Mutating a minibinder against a molybdopterin synthase sulfur carrier subunit

The target was the molybdopterin synthase sulfur carrier subunit from the TACK group.

Target sequence: MKITVVLAGAFREVAGEKELIEELPEGASLKDLISALASRYDDLFEDIAGRSGEVSRDVALIVNNAFVFKLDRKLKDGDRVIISDLIEVSLGGG

Starting binder: PDELIETLLKVVKENPGDPRQPVKAYILLRKYFKDEESEEVKKIKKALEKVKDDEEFKKLLKEYQ

The two are predicted to dock like this:
Amino acid sequence: MKITVVLAGAFREVAGEKELIEELPEGASLKDLISALASRYDDLFEDIAGRSGEVSRDVALIVNNAFVFKLDRKLKDGDRVIISDLIEVSLGGG
Amino acid sequence: PDELIETLLKVVKENPGDPRQPVKAYILLRKYFKDEESEEVKKIKKALEKVKDDEEFKKLLKEYQ
């Protein structure tokens, strides 16, 4: 299945892309998407995961037209996932 | 570039039973679009005004500060 991933903030900077298409096995979850992005682009994507399978409070994760707060949410073909950080901290200085 | 803005409006409008939706929408709007005065941003701000006085909204917003 193909997932459209829209990136903003630090995630866009580390990936070098504002929009991606990720291919995942059928039945894959947001957790699987996050792991794939971390492996393919940058381990910053692992920071989306909180300690209890929840989305970190410092991250905004939107599936279609709703913020999601749990990473066990299953995805379907054609789903749209927006990933952005909520932190106003710039580390690009150095 | 306006895809996030368009989505935020839908988030606020389409999820009236979940107070976490407008809270995160408000935070994102402030972070990325605080100086933008487009019609879409104005629509989002108007939708948010309807929930800003809600006690659950205020409680959740404090958790992000």

The structures and binding effects described here were all computed, not observed in experiments.

1. Y32F removed the hydroxyl from the binder's Tyr32, a helix 2 residue that touched the target's Gly9 and hydrogen-bonded to its Ser84 and Asp85. Set against the starting design, the variant was predicted to bind better and became the baseline. Phe32 gave up those bonds and lay against the target's Ala8 and Gly9, while the binder's Arg30 gained a salt bridge to target Glu88. This small nonpolar patch probably suited a plain aromatic ring.

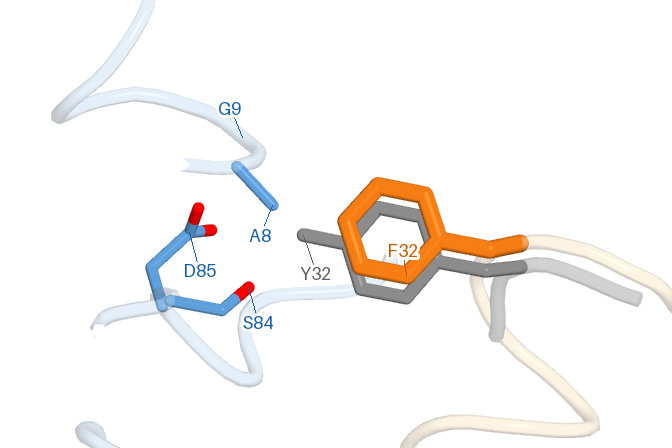
Y32F near target Ala8, Gly9, Ser84 and Asp85, with the old side chain gray, the new one orange and target residues blue. The close-ups each come from a single predicted structure, whose polar contacts are dashed; a bond that most other predictions lack is treated as absent in the text.

2. L28M and R30K changed two more helix 2 residues: Leu28, which rested on the target's Ala60, Phe67 and Leu86, and Arg30, the partner of target Glu88. We would expect this variant to bind more weakly than the baseline. Met28 kept the same neighbors, but Lys30 made no lasting contact. Either the lost salt bridge or methionine's greater flexibility could have been responsible.

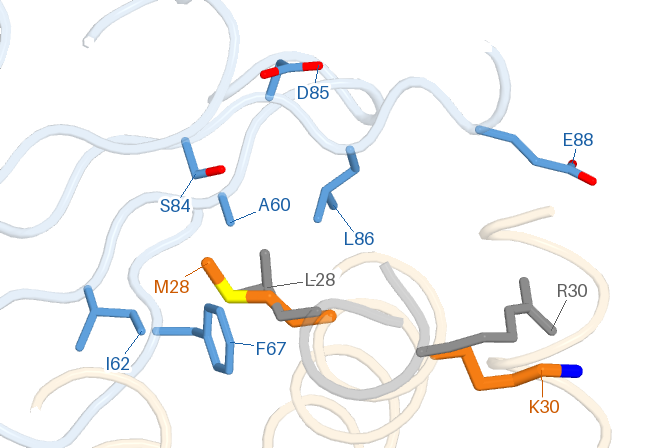
L28M and R30K, with target residues including Ala60, Phe67, Leu86 and Glu88.

3. Q21R was paired with L28M. The binder's Gln21, on helix 2, had touched target Ala66 and Phe67 and hydrogen-bonded to the Phe67 backbone. Assessed against the target, the variant showed a large predicted loss in affinity, and its placement could not be modelled reliably. Met28 had been accommodated in variant 2, so suspicion fell on the longer, charged arginine, although it was never tested alone.

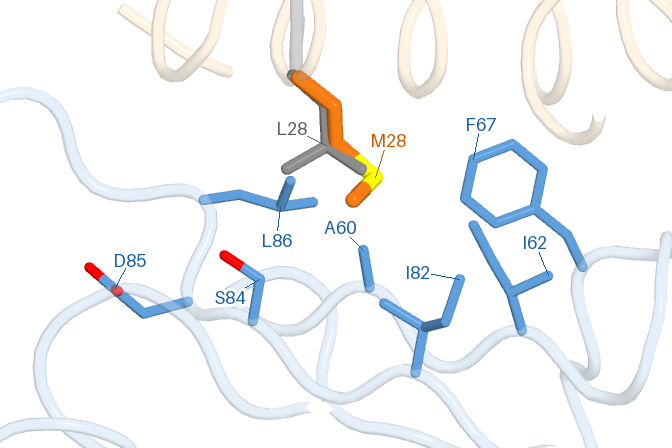
L28M, with target residues including Ala60, Phe67 and Leu86.

4. V11N was combined with R30K. The binder's Val11, on helix 1, had sat against target Asn65 and Phe67, while Arg30 paired with target Glu88. Compared with the baseline, these mutations were predicted to reduce affinity. Asn11 still met Phe67 and hydrogen-bonded to the Asn65 backbone, but Lys30 only grazed Glu88. A polar amide beside the aromatic ring and a broken ion pair were both plausible costs.

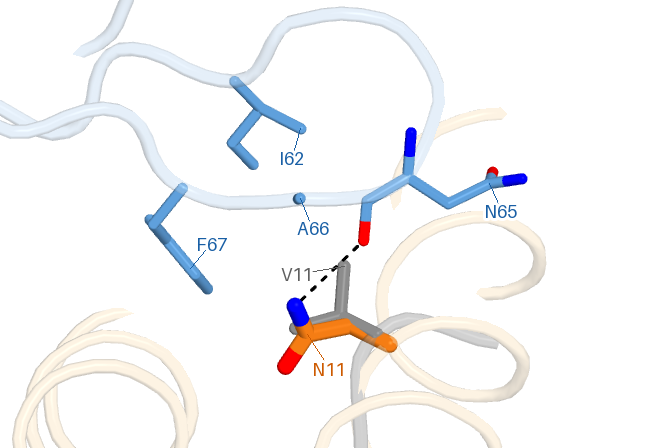
V11N near target Ile62, Asn65, Ala66 and Phe67.

5. K10Y and K31E replaced two binder lysines. Lys10, on helix 1, touched target Asn65. Lys31, on helix 2, formed a salt bridge with target Asp85, hydrogen-bonded to the Ile87 backbone and touched Leu86 and Glu88. The prediction was a steep affinity loss, with no dependable bound arrangement. Placing glutamate near two acidic target residues probably caused repulsion, though the tyrosine may also have contributed.

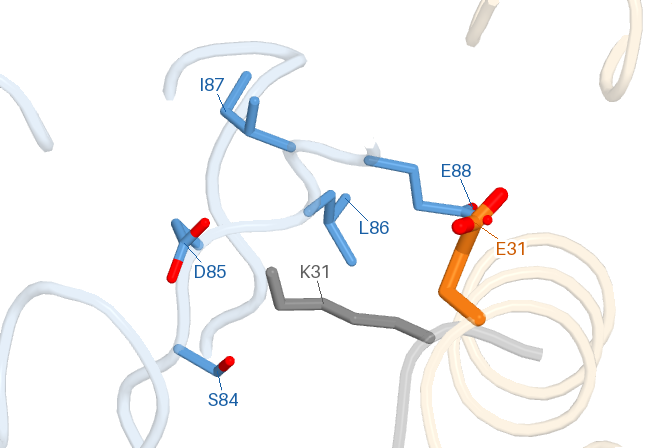
K31E laid onto the earlier design's pose, near target Ser84 through Glu88.

6. K24L changed the binder's Lys24, on helix 2, which lay across target Phe67, Phe69 and Leu86 and hydrogen-bonded to the Val59 backbone. Against the baseline, its modelled binding was superior, and the mutation was carried forward. Leu24 kept all three hydrophobic neighbors, although the hydrogen bond disappeared, as did the salt bridge from binder Arg30 to target Glu88. Leucine likely covered this greasy patch without the cost of partly burying a charge.

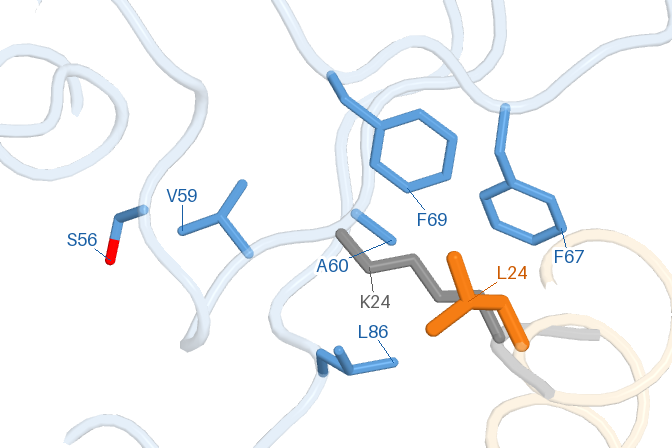
K24L near target Val59, Phe67, Phe69 and Leu86.

7. K10N and A47R altered the binder's Lys10, beside target Asn65, and Ala47, a helix 3 residue with no regular target contact. We would expect stronger binding than the baseline's, and both mutations were kept. Asn10 still touched Asn65, and Arg47 stayed off the interface. The binder's Arg30 regained its salt bridge to target Glu88, and its Lys31 bonded to the target's Ile87 backbone. These indirect changes may have helped, but neither mutation could be credited individually.

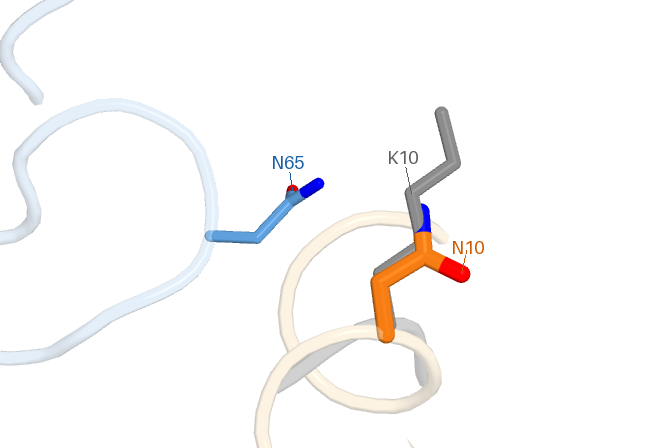
K10N beside target Asn65.

8. P1S and D2S changed the binder's first two residues, neither of which had a steady hold on the target. The variant showed a computed gain in affinity and became the baseline. The serines also stayed clear of the target, while the binder's Ile27 recovered a contact with target Leu86. Serine can cap the start of a helix, but the contacts did not clearly explain this result.

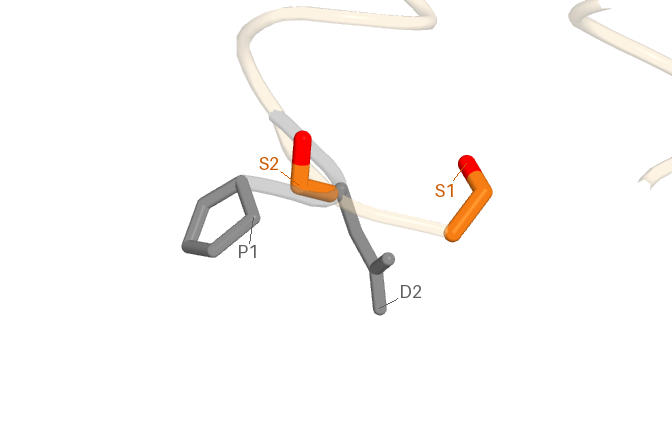
P1S and D2S, with the old binder laid onto the new pose and no target residue close enough to draw.

9. E3D shortened the binder's Glu3, a helix 1 residue that formed a salt bridge with target Arg80 near the like-charged Glu19. L24I reshaped Leu24, over target Phe67, Phe69 and Leu86. Together they were predicted to reduce affinity sharply. Asp3 lost the bridge and just brushed target Ile82. Ile24 kept its neighbors, but the binder's Leu8 left target Phe67. The shorter acid, or isoleucine's branch next to the backbone, could have unsettled the fit.

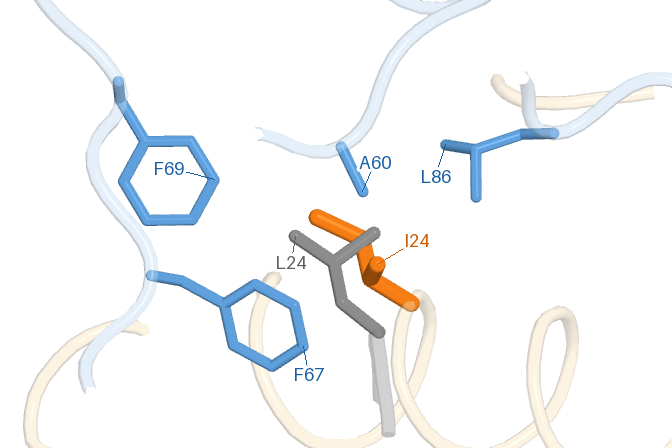
L24I near target Ala60, Phe67, Phe69 and Leu86.

10. V11T added a hydroxyl to the binder residue lying against target Asn65 and Phe67. N15K replaced Asn15, a binder loop residue hydrogen-bonded to the Asn65 backbone. The forecast was a loss of affinity. Thr11 retained only Phe67, Lys15 found no stable partner, and the binder's Asn10 also left Asn65. The pair seemed to loosen the hold on that target loop, though their effects could not be separated.

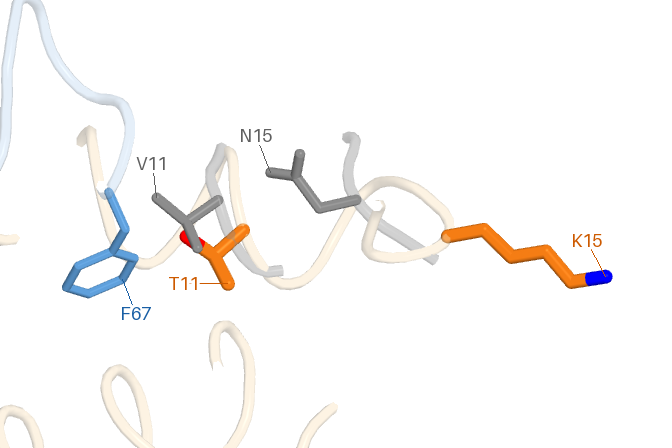
V11T and N15K near target Phe67, with the old binder laid onto the new pose.

11. Q21V and F32N replaced the binder's Gln21, which met target Ala66 and bonded to the Phe67 backbone, and Phe32, which covered target Ala8 and Gly9. Next to the baseline, predicted binding was inferior. Val21 touched Phe67 but had no side-chain group for the hydrogen bond, while Asn32 traded the ring's packing for a bond to the Gly9 backbone. Each swap plausibly mismatched its site.

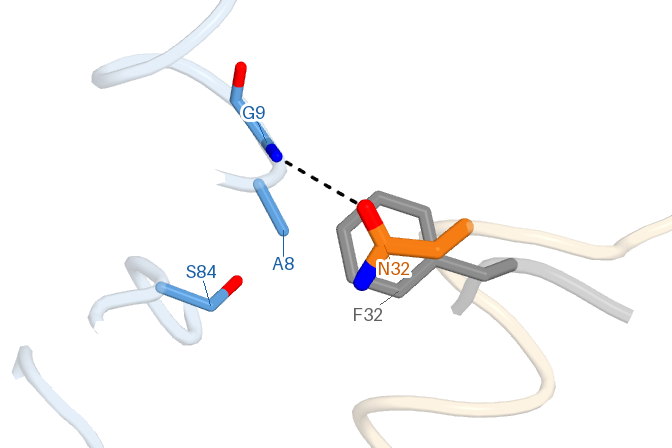
F32N near target Ala8, Gly9 and Ser84.

12. L24V alone shortened the binder's Leu24, over target Phe67, Phe69 and Leu86. We would expect much weaker binding than the baseline's. Val24 still touched all three, but the binder's Thr7 shifted from target Ile82 toward Asn65, as it had in variant 9. Hydrophobicity was apparently not enough. Valine and isoleucine both branch at the beta carbon, which may have suited this helical site less well than leucine or even the original lysine.

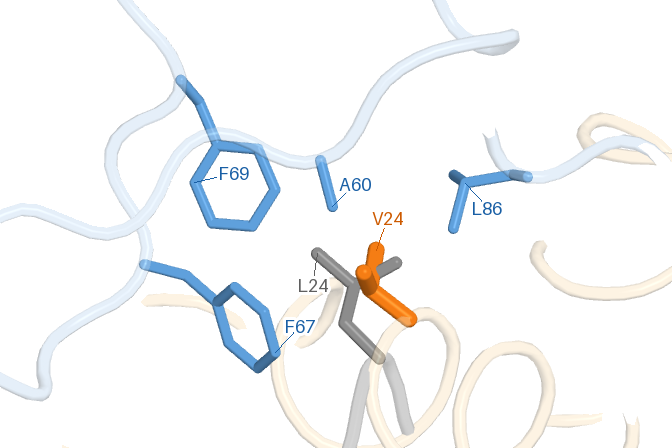
L24V near target Ala60, Phe67, Phe69 and Leu86.

13. L24I returned to the same hydrophobic patch, now with R30Y replacing the binder's partner for target Glu88. The variant showed a large computed loss in affinity. Ile24 kept the same neighbors, Tyr30 had no persistent contact, and the binder's Leu4 and Leu8 lost target Ile82 and Phe67, respectively. This fitted the idea that beta branching at position 24 was costly, although the missing salt bridge offered another explanation.

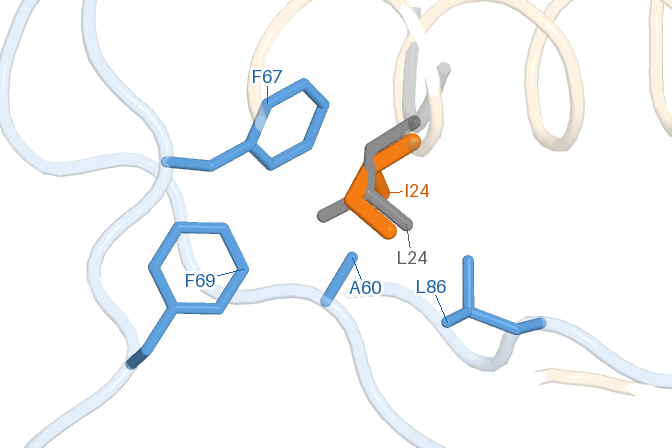
L24I with target Ala60, Phe67, Phe69 and Leu86.

14. N15F put an aromatic ring in place of the binder's Asn15, which hydrogen-bonded to the target's Asn65 backbone. Relative to the baseline, it was predicted to reduce affinity greatly. Phe15 did not settle against the target. The binder's Asn10 gained a hydrogen bond to Asn65, but its Glu14 lost one and its Val11 lost contact with that residue. The small amide at position 15 had probably helped organize this polar cluster.

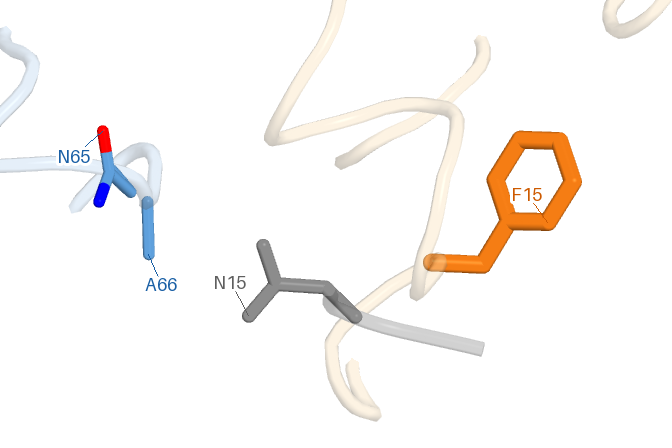
N15F near target Asn65 and Ala66.

15. N15F was then combined with E63M. Besides Asn15, this changed the binder's Glu63, on helix 4, whose backbone hydrogen-bonded to target Arg57. The prediction was a heavy affinity loss. Met63 kept that bond and added packing against Arg57, but Phe15 again lacked a partner and the binder's Glu14 came away from target Asn65. The extra packing apparently could not offset the disruption around Asn65.

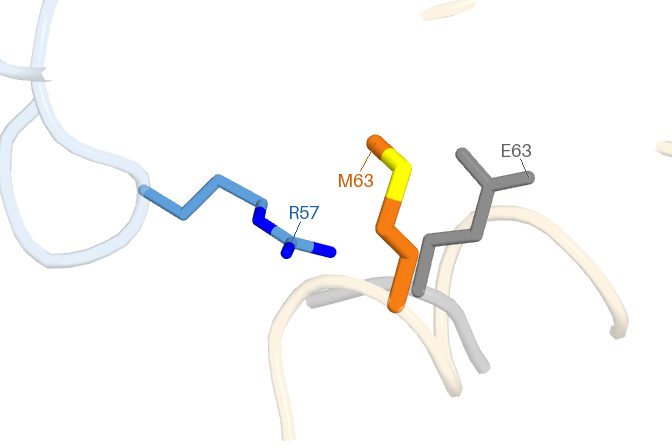
E63M beside target Arg57.

16. V11H put a larger, polar ring in place of the binder's Val11, next to target Asn65 and Phe67. Its modelled binding was far inferior to the baseline's. His11 touched target Ala66 and Phe67 and bonded to the Phe67 backbone. However, the binder's Leu4 and Thr7 left target Ile82, and its Leu8 left Phe67. The new hydrogen bond seemed to come at the expense of helix 1's hydrophobic fit.

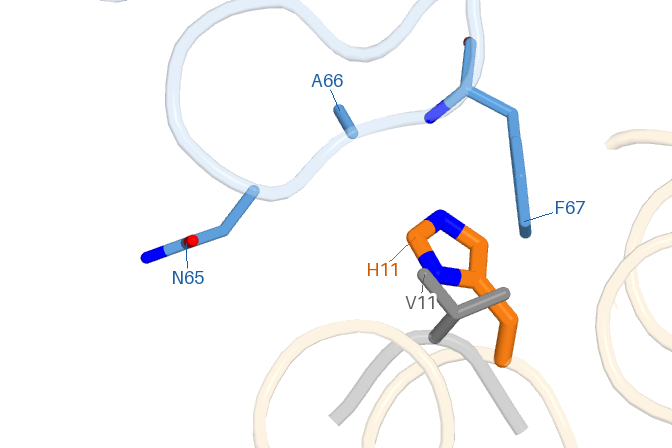
V11H near target Asn65, Ala66 and Phe67, with the old binder laid onto the new pose.

17. V11S tried a smaller polar residue at the same spot by target Asn65 and Phe67. We would expect binding far weaker than the baseline's. Ser11 touched only Phe67, and the binder's Glu14 and Asn15 both lost their hydrogen bonds to Asn65. Polar replacements of several sizes had now appeared in poorer variants, suggesting that valine's compact nonpolar shape supported the surrounding contacts.

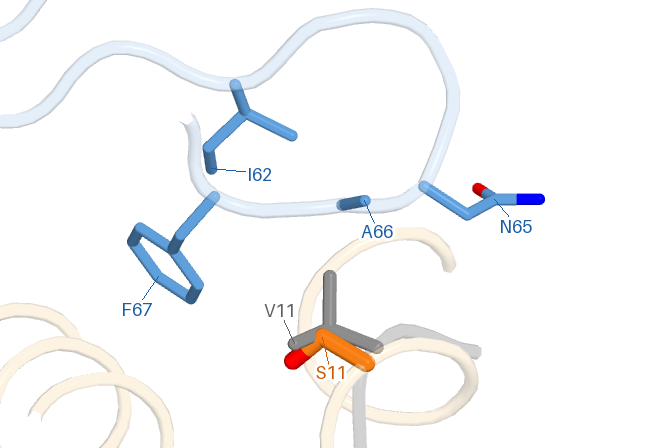
V11S near target Ile62, Asn65, Ala66 and Phe67.

The best design was variant 8, which carried P1S, D2S, K10N, K24L, Y32F and A47R. It had a confidently modelled interface and was predicted to bind far better than the starting design.

Final binder: SSELIETLLNVVKENPGDPRQPVLAYILLRKFFKDEESEEVKKIKKRLEKVKDDEEFKKLLKEYQ

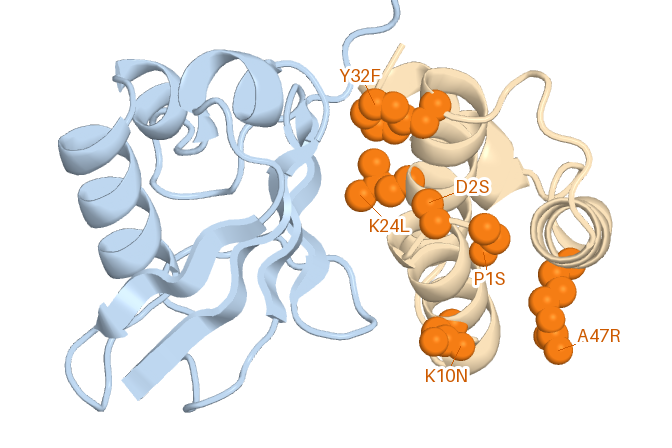
The whole final complex, with the target pale blue, the binder pale orange and side chains that differ from the start as orange spheres.

Overall, the predictions favored nonpolar cover for the target's Phe67, Phe69 and Leu86, supplied by binder Leu8, Val11, Leu24, Ile27 and Leu28. Leucine was preferred at binder position 24 and valine at 11, while phenylalanine at 32 suited the target's Ala8 and Gly9.

Around this core, the favored design used amides at binder positions 15 and 21 to bond with the target's Asn65 and Phe67 backbones, with binder Glu14 also bonding to Asn65. It paired binder Glu3 with target Arg80, Lys31 with Asp85, and Arg30 with Glu88, although none of these charged positions was tested alone.

The predictions argued most directly against polar residues at binder position 11, beta branching at 24 and an aromatic ring at 15. With less certainty, they also disfavored arginine at 21 and an acid at 31.